Engineer: The binder covers a mostly helical, arginine-rich surface and the neighboring strand on a putative nucleotidyltransferase from Parvibacter caecicola.

The target sequence is: MENRTSKNTLINPAAADLRIPLSLLESVVNAITVAVPTDSIYIFGSYARGEERPSSDVDIMVITEDDKERPLRYATKASTSISRLMFNAGFDYDLLTRPREDYLERQRRRTTVDYAIANEGVKIYG

The starting binder, a 90-residue minibinder, is: MSEEKEKKIKKELKEIKKMKEELSKLSSEEDVEKKEDEINDKLKKAIDEIVKEPSLFEVAIEVVEELPKNFFKQFLLEAKEKLEEKLEKQ

A model of the two together, with the target as the first chain:
């Protein structure tokens, strides 16, 4: 009832289904969206399937609005923006980036990480 | 394929990891961005080396698995996908 992180935050309601503190996810979304041009953010892998163990990494996919910078550079910037947050909260993580148009194209192929995200991922932003 | 190229990419990836650790010690946004640009350029060059000599991909995987993992996943994904694209164009 005293939660000031109302619907004015950028985070999608589905984030509450994850076994990750909602306040951490809100901070992660805010940091990433400031650091890179962000279309959407997904949590995928074991956390999205509800199969995580305490040692599991939080798998993060950032879909970027554009490809003006190499995905590798966007991934570096996004990861740098959240590394202290995740460390202080005690979560190991992996972060990937993909331009929106590439994500839309690649998610149609069953062998891609994009397919897995489209079918099992939890969209926490966008 | 030479063991010399394998040793080179291993050294390069370990140097990049050290550069990433140095980022946490920088206080200036300008200095951080410059170091990030250097790291990204080196990673891109490593990807290019792997595309030229695909046997280096397995070597890169082994090295990355020995390092803190949250930094290298995008690098491995891009190298894998570029190798796949190269083979599809054959």
């Amino acid at each position: 009832m005293e939660n000031r992180t109302s619907k004015n935050t950028l985070i999608n309601p589905a984030a509450a289904d994850l076994r990750i503190p909602l306040s951490l996810l809100e901070s992660v979304v805010n940091a990433i969206t400031v650091a890179v041009p962000t279309d959407s953010i997904y949590i995928f892998g074991s956390y999205a399937r509800g199969e995580e163990r305490p040692s599991s990494d939080v798998d993060i996919m950032v879909i970027t609005e554009d490809d003006k910078e190499r995905p590798l550079r966007y991934a570096t910037k996004a990861s740098t923006s959240i590394s202290r947050l995740m460390f202080n909260a005690g979560f190991d993580y992996d972060l990937l980036t993909r331009p929106r148009e590439d994500y839309l194209e690649r998610q149609r192929r069953r062998t891609t990480v994009d397919y897995a995200i489209a079918n099992e991922g939890v969209k926490i932003y966008g | 394929m030479s063991e010399e190229k394998e040793k080179k990419i291993k050294k390069e990836l370990k140097e990049i990891k050290k550069m990433k650790e140095e980022l946490s010690k920088l206080s200036s946004e300008e200095d951080v961005e410059k170091k990030e640009d250097e790291i990204n350029d080196k990673l891109k060059k490593a990807i290019d080396e792997i595309v030229k000599e695909p046997s280096l991909f397995e070597v890169a995987i082994e090295v990355v698995e020995e390092l803190p993992k949250n930094f290298f996943k995008q690098f491995l994904l891009e190298a894998k996908e570029k190798l796949e694209e190269k083979l599809e164009k054959q």

How do they meet?

Analyst: The binder's second helix lies along target Arg70 to Thr80, while its fourth helix and the preceding loop reach the strand from Tyr93 to Arg98. All structures and outcomes here are computed, and none has been tested experimentally.

Engineer: N70G changes a binder loop residue that rests against target Tyr93. Is it predicted to be deleterious to binding?

Analyst: No, it is predicted to be advantageous and becomes the baseline. Gly70 forms backbone hydrogen bonds with target Tyr93 and Leu95, and binder Phe71 settles against target Ala75, Thr76 and Ser79. Losing the side chain probably lets the loop approach the strand.

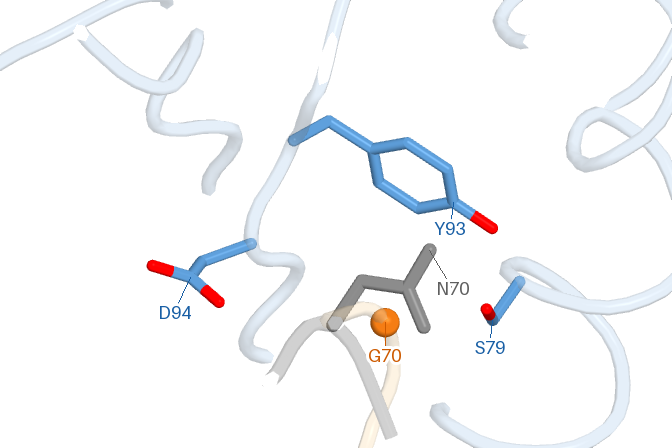
N70G near target Ser79, Tyr93 and Asp94, with the old side chain gray, the new one orange and target residues blue. Each close-up shows one of several predicted models, with close polar atoms joined by dashes; a bond that most other predictions lack is treated as absent in the text.

Engineer: In K69M/L77M, the lysine pairs with target Asp57 and touches Asp94, while the leucine meets target Leu96 and Val113. Is predicted binding enhanced?

Analyst: No, it is greatly diminished, and no reliable complex emerges. Methionine cannot keep the salt bridge and may fit the hydrophobic patch less well, but either mutation could be responsible.

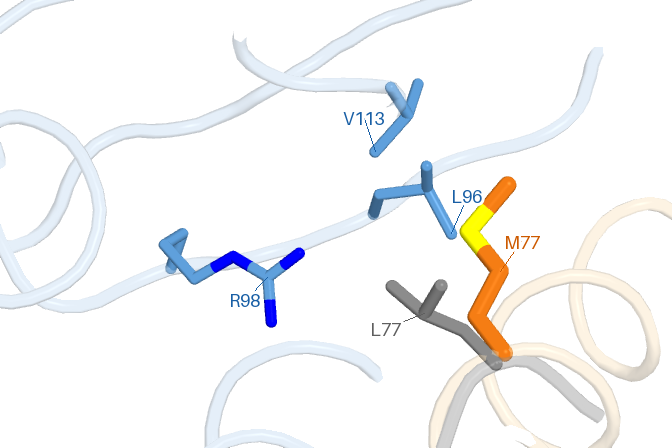
L77M laid onto the earlier design's pose, near target Leu96, Arg98 and Val113.

Engineer: Next is D41Y/E78H. Binder Asp41 has no lasting contact in this baseline, while Glu78 touches target Leu72 and hydrogen-bonds to its backbone. Does the pair bring about stronger modelled binding?

Analyst: No, modelled binding weakens sharply, leaving the binder's placement uncertain. Removing two acids beside so many arginines may be costly, as may adding two rings.

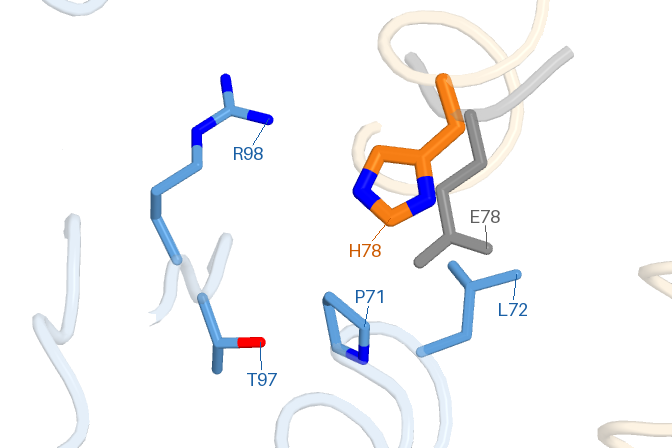
E78H near target Pro71, Leu72, Thr97 and Arg98.

Engineer: In Q74Y/E85L, the glutamine nestles among target Pro71, Leu72, Ala75 and Leu96 and hydrogen-bonds to the Thr97 backbone. The glutamate grazes target Arg106. Is this variant expected to outperform the baseline?

Analyst: No, it is expected to underperform badly, again without a trustworthy pose. Tyrosine may be too large for that enclosed space, though the lost acid could also matter.

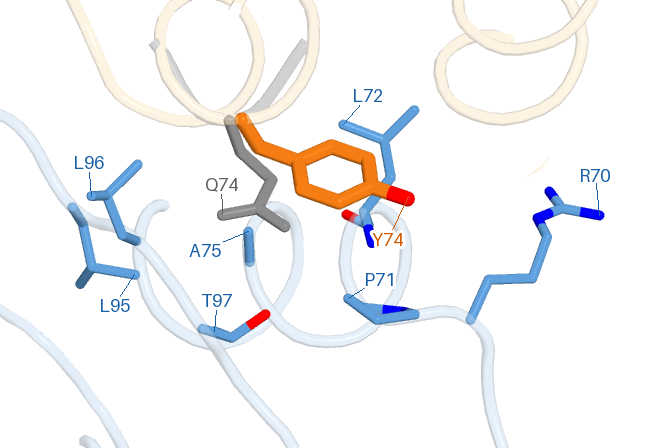
Q74Y laid onto the earlier design's pose, near target Arg70, Pro71, Leu72, Ala75, Leu95, Leu96 and Thr97.

Engineer: Binder Asn40, in the second helix, touches target Leu72 and Arg73 and hydrogen-bonds to Thr76 and the Arg73 backbone. Is N40L deleterious in the model?

Analyst: Yes, it is predicted to be deleterious. Leucine still touches both residues but makes neither hydrogen bond, suggesting that this spot needs a polar group.

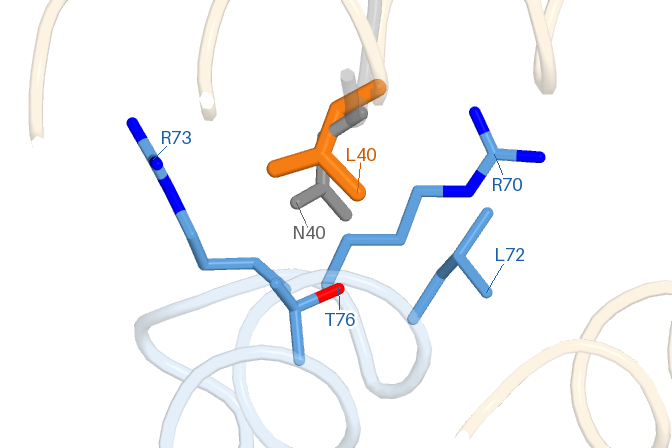
N40L near target Arg70, Leu72, Arg73 and Thr76.

Engineer: D41S/E78R replaces the unengaged Asp41 and the Glu78 that holds the target's Leu72 backbone. Is computed binding enhanced?

Analyst: No, computed binding is much diminished. Ser41 finds no partner, and Arg78 gives up Leu72 and lies near target Arg106, where repulsion is likely. Binder Asn40 also loses Leu72, although Ser24 gains a backbone hydrogen bond to target Arg84. Both variants removing these two acids fare poorly, but neither separates them.

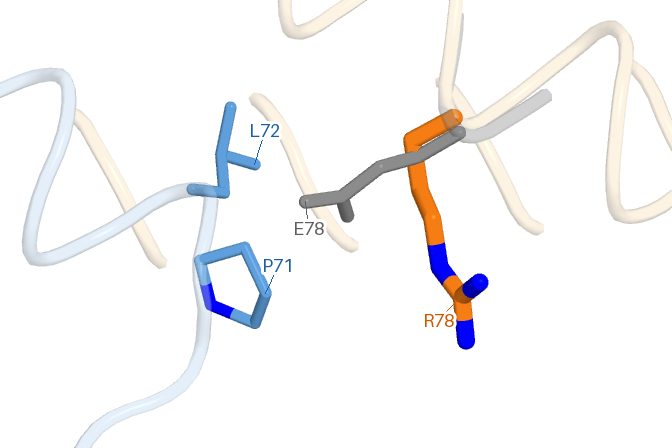
E78R near target Pro71 and Leu72.

Engineer: In S24M/K44L, the first-helix serine just brushes target Arg84, and the second-helix lysine lies against target Arg70. Does stronger binding result in the prediction?

Analyst: Yes, stronger binding is predicted, and this becomes the baseline. Met24 contacts target Ser83 and makes a backbone hydrogen bond to Arg84, while Leu44 covers target Leu72 as well as Arg70. Added nonpolar contact and one less positive charge beside an arginine could both contribute.

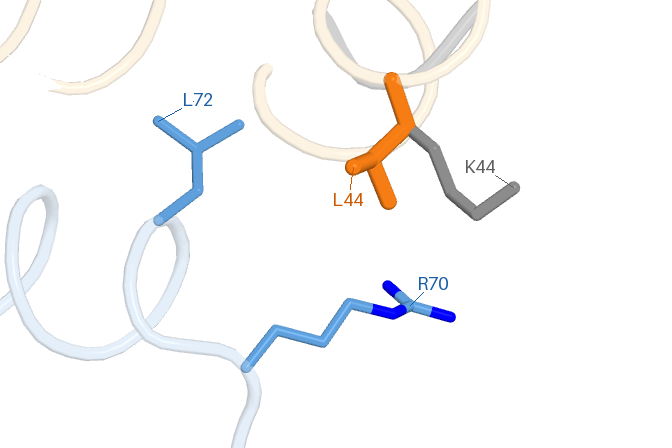
K44L near target Arg70 and Leu72.

Engineer: N40T/K73G replaces the asparagine bonded to target Arg73 and Thr76, and a fourth-helix lysine that forms a salt bridge with target Asp94. Does it outperform the baseline at predicted binding?

Analyst: Yes, it outperforms in the model, and both mutations carry forward. Thr40 keeps the Thr76 hydrogen bond and touches target Leu72 and Arg73, and binder Asp41 gains a salt bridge with that arginine. Gly73 only skims target Asp94 and Leu96. Smaller side chains may allow closer seating, but neither can be credited alone.

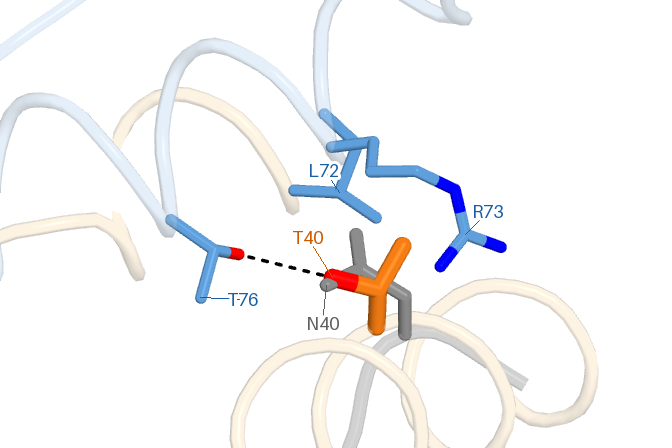
N40T near target Leu72, Arg73 and Thr76.

Engineer: K5Q/E53D alters a first-helix residue and a loop residue, neither in regular contact with the target. Is it expected to be deleterious?

Analyst: No, it is predicted to be neutral, and the baseline stays. Both replacements also remain clear of the interface.

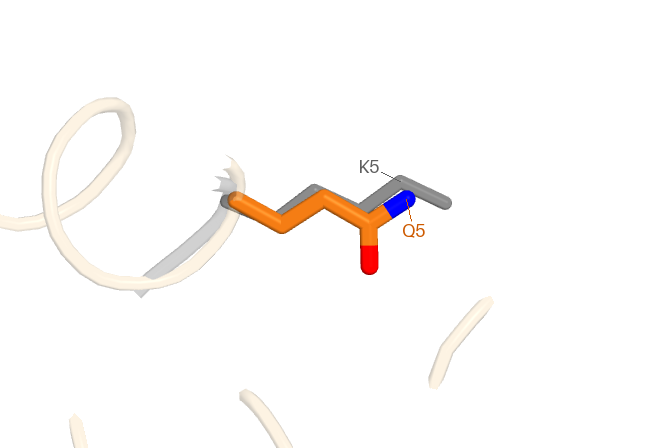
K5Q, with no target residue close enough to draw.

Engineer: E29P/Q74A changes a second-helix glutamate away from the interface, and the glutamine enclosed by target Pro71, Leu72, Ala75, Leu96 and Thr97. Is modelled binding enhanced?

Analyst: No, modelled binding is essentially unaltered, so neither is kept. Pro29 touches nothing on the target, and Ala74 retains only Leu96. Binder Thr40, Leu44 and Phe71 each lose a contact too. The contacts do not explain why this costs so little.

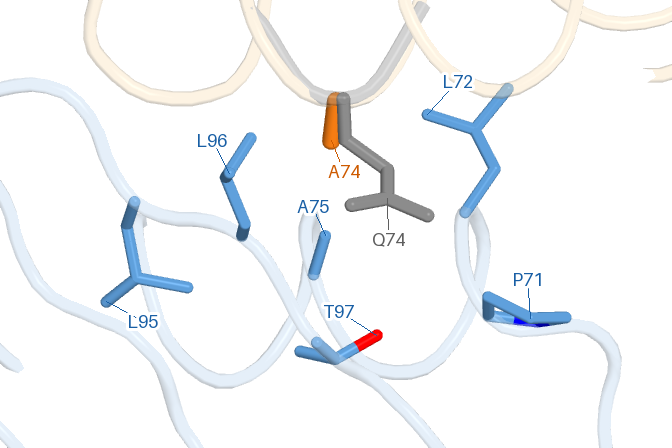
Q74A near target Pro71, Leu72, Ala75, Leu95, Leu96 and Thr97.

Engineer: T40E/G73K replaces the threonine bonded to target Thr76 and the glycine skimming target Asp94 and Leu96. Does it bring about stronger predicted binding?

Analyst: No, predicted binding weakens. Glu40 forms salt bridges with target Arg70 and Arg73 but loses Thr76 and Leu72, while Lys73 leans on Asp94 and Leu96. Binder Asp41 loses its salt bridge, and Glu36 trades its hydrogen bond to target Thr80 for pairing with Lys77. The new charge pairs apparently fail to compensate, though either longer side chain could be the problem.

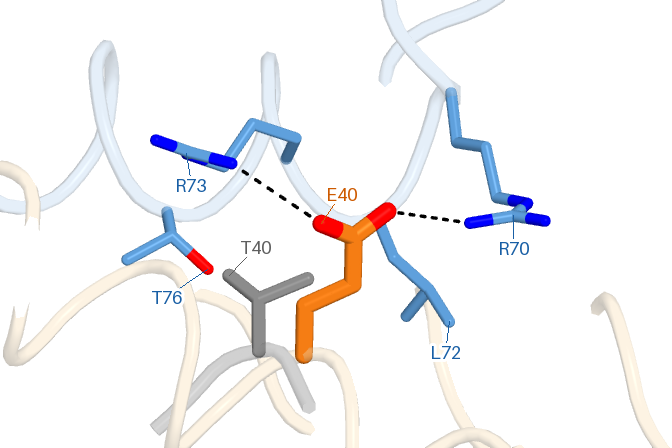
T40E near target Arg70, Leu72, Arg73 and Thr76.

Engineer: Does E29P alone, replacing that glutamate away from the interface, outperform the baseline in the model?

Analyst: No, they are predicted to perform alike, and it is not kept. Proline makes no target contact, and its neutrality suggests that Q74A was itself roughly neutral.

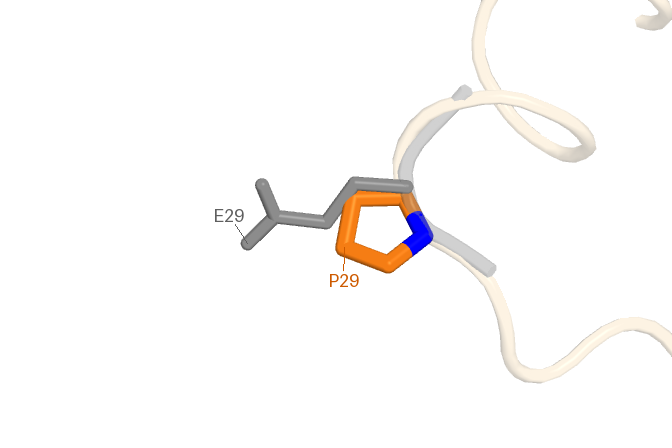
E29P, with no target residue close enough to draw.

Engineer: In D37E/F75Y, the second-helix aspartate pairs with target Arg73, and the fourth-helix phenylalanine grazes target Leu72. Is this deleterious to computed binding?

Analyst: No, it is computed to be neutral, leaving the baseline in place. Tyr75 still grazes Leu72, but Glu37 hardly meets Arg73, and binder Asp41 loses its bridge there too. Those salt bridges may therefore contribute little.

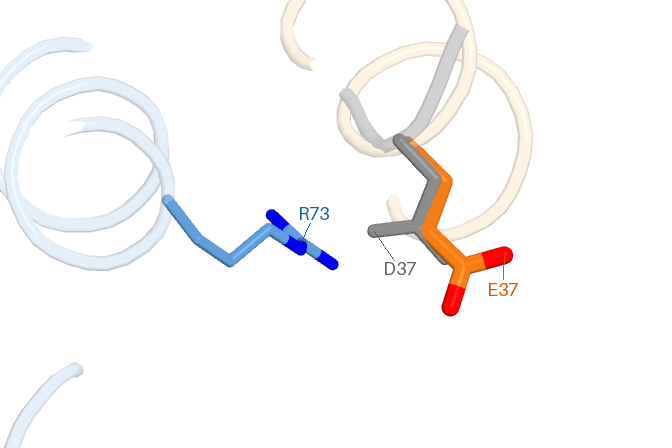
D37E near target Arg73.

Engineer: G70N/G73K restores two starting residues. Gly70 bonds to the backbones of target Tyr93 and Leu95, and Gly73 skims target Asp94 and Leu96. Is predicted binding enhanced?

Analyst: No, predicted binding is diminished. Lys73 regains the Asp94 salt bridge and touches Leu96. Asn70 rests on Tyr93 and keeps that backbone bond but loses the one to Leu95, and binder Phe71 leaves target Ala75. This fits the earlier benefit of Gly70, so the lysine's share remains unclear.

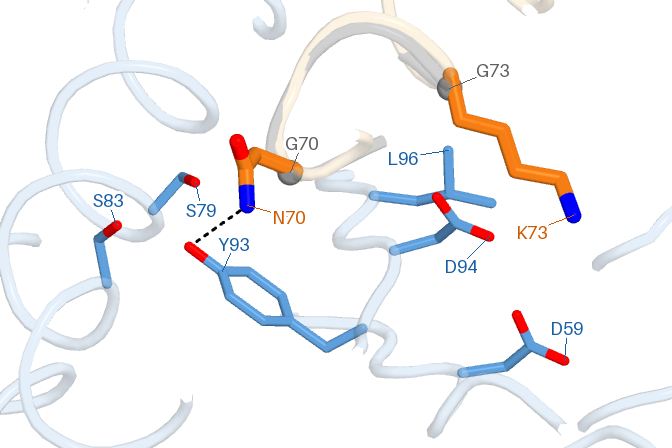
G70N/G73K near target Asp59, Ser79, Ser83, Tyr93, Asp94 and Leu96.

Engineer: In E36N/L77Y, the glutamate touches target Thr76 and Lys77 and hydrogen-bonds to Thr80, while the leucine meets target Leu96 and Val113. Is stronger binding expected?

Analyst: No, expected binding matches the baseline, which stands. Asn36 hydrogen-bonds to both threonines, Tyr77 shifts to target Arg98 and hydrogen-bonds to Arg106, and binder Met24 reaches target Phe87. Binder Thr40, Phe71 and Gln74 each lose a contact, so gains and losses plausibly cancel.

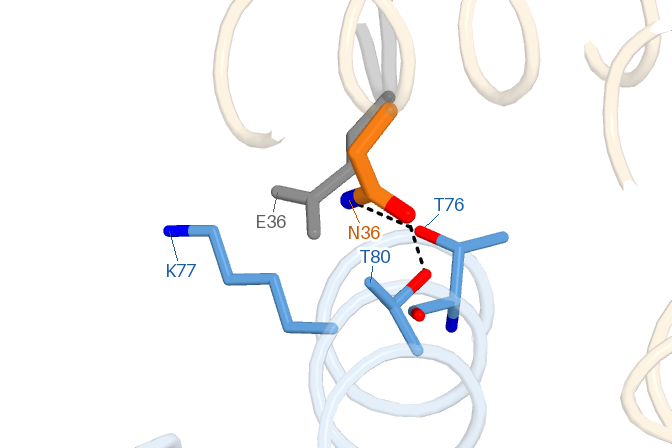
E36N near target Thr76, Lys77 and Thr80.

Engineer: Binder Leu23, in the first helix, rests against target Thr80. Does L23I outperform the baseline in the prediction?

Analyst: No, their predicted binding is alike. Isoleucine reaches Thr80 only faintly, suggesting that this contact is peripheral.

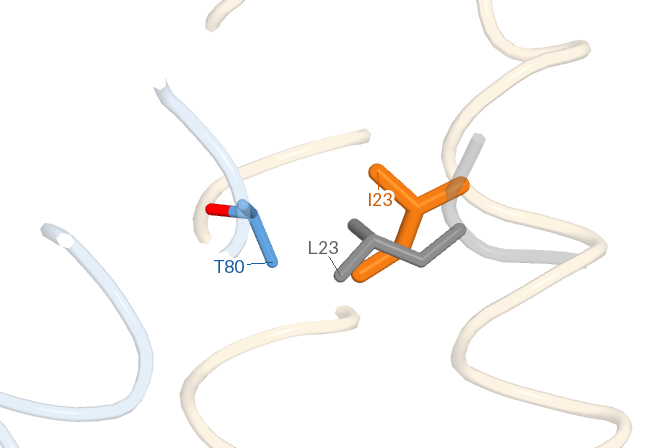
L23I near target Thr80.

Engineer: Which design is best overall, and what does this target want?

Analyst: The best carries S24M/N40T/K44L/N70G/K73G and is predicted to bind far better than the start, with a confidently modelled interface.

Its sequence is: MSEEKEKKIKKELKEIKKMKEELMKLSSEEDVEKKEDEITDKLLKAIDEIVKEPSLFEVAIEVVEELPKGFFGQFLLEAKEKLEEKLEKQ

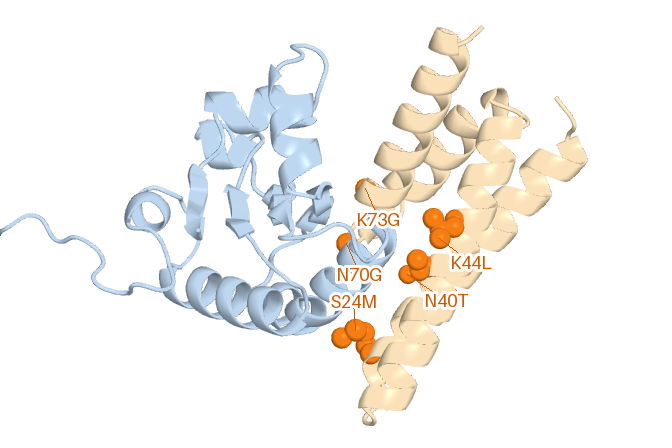
The final complex, with the target pale blue, the binder pale orange and side chains that differ from the start as orange spheres.

Analyst: Most clearly, the predictions favor glycine at binder position 70, whose backbone pairs with the target strand while Phe71 meets the target helix. They favor a small polar residue at 40 that can bond to target Thr76. Glycine at 73 and nonpolar side chains at 24 and 44 are also favored, with evidence only from paired mutations.

The best design keeps Lys69 by target Asp57, Leu77 on target Leu96 and Val113, Glu78 at the target's Leu72 backbone, and Glu81 and Glu85 facing target Arg106. Alanine is tolerated at binder position 74, and positions 23, 36, 37 and 77 allow some variation. The predictions argue against leucine at 40 and, less certainly, against a large ring at 74, losing the charge at 69, or removing the acids at 41 and 78 together. Extra salt bridges are not favored when they come at the expense of a close fit.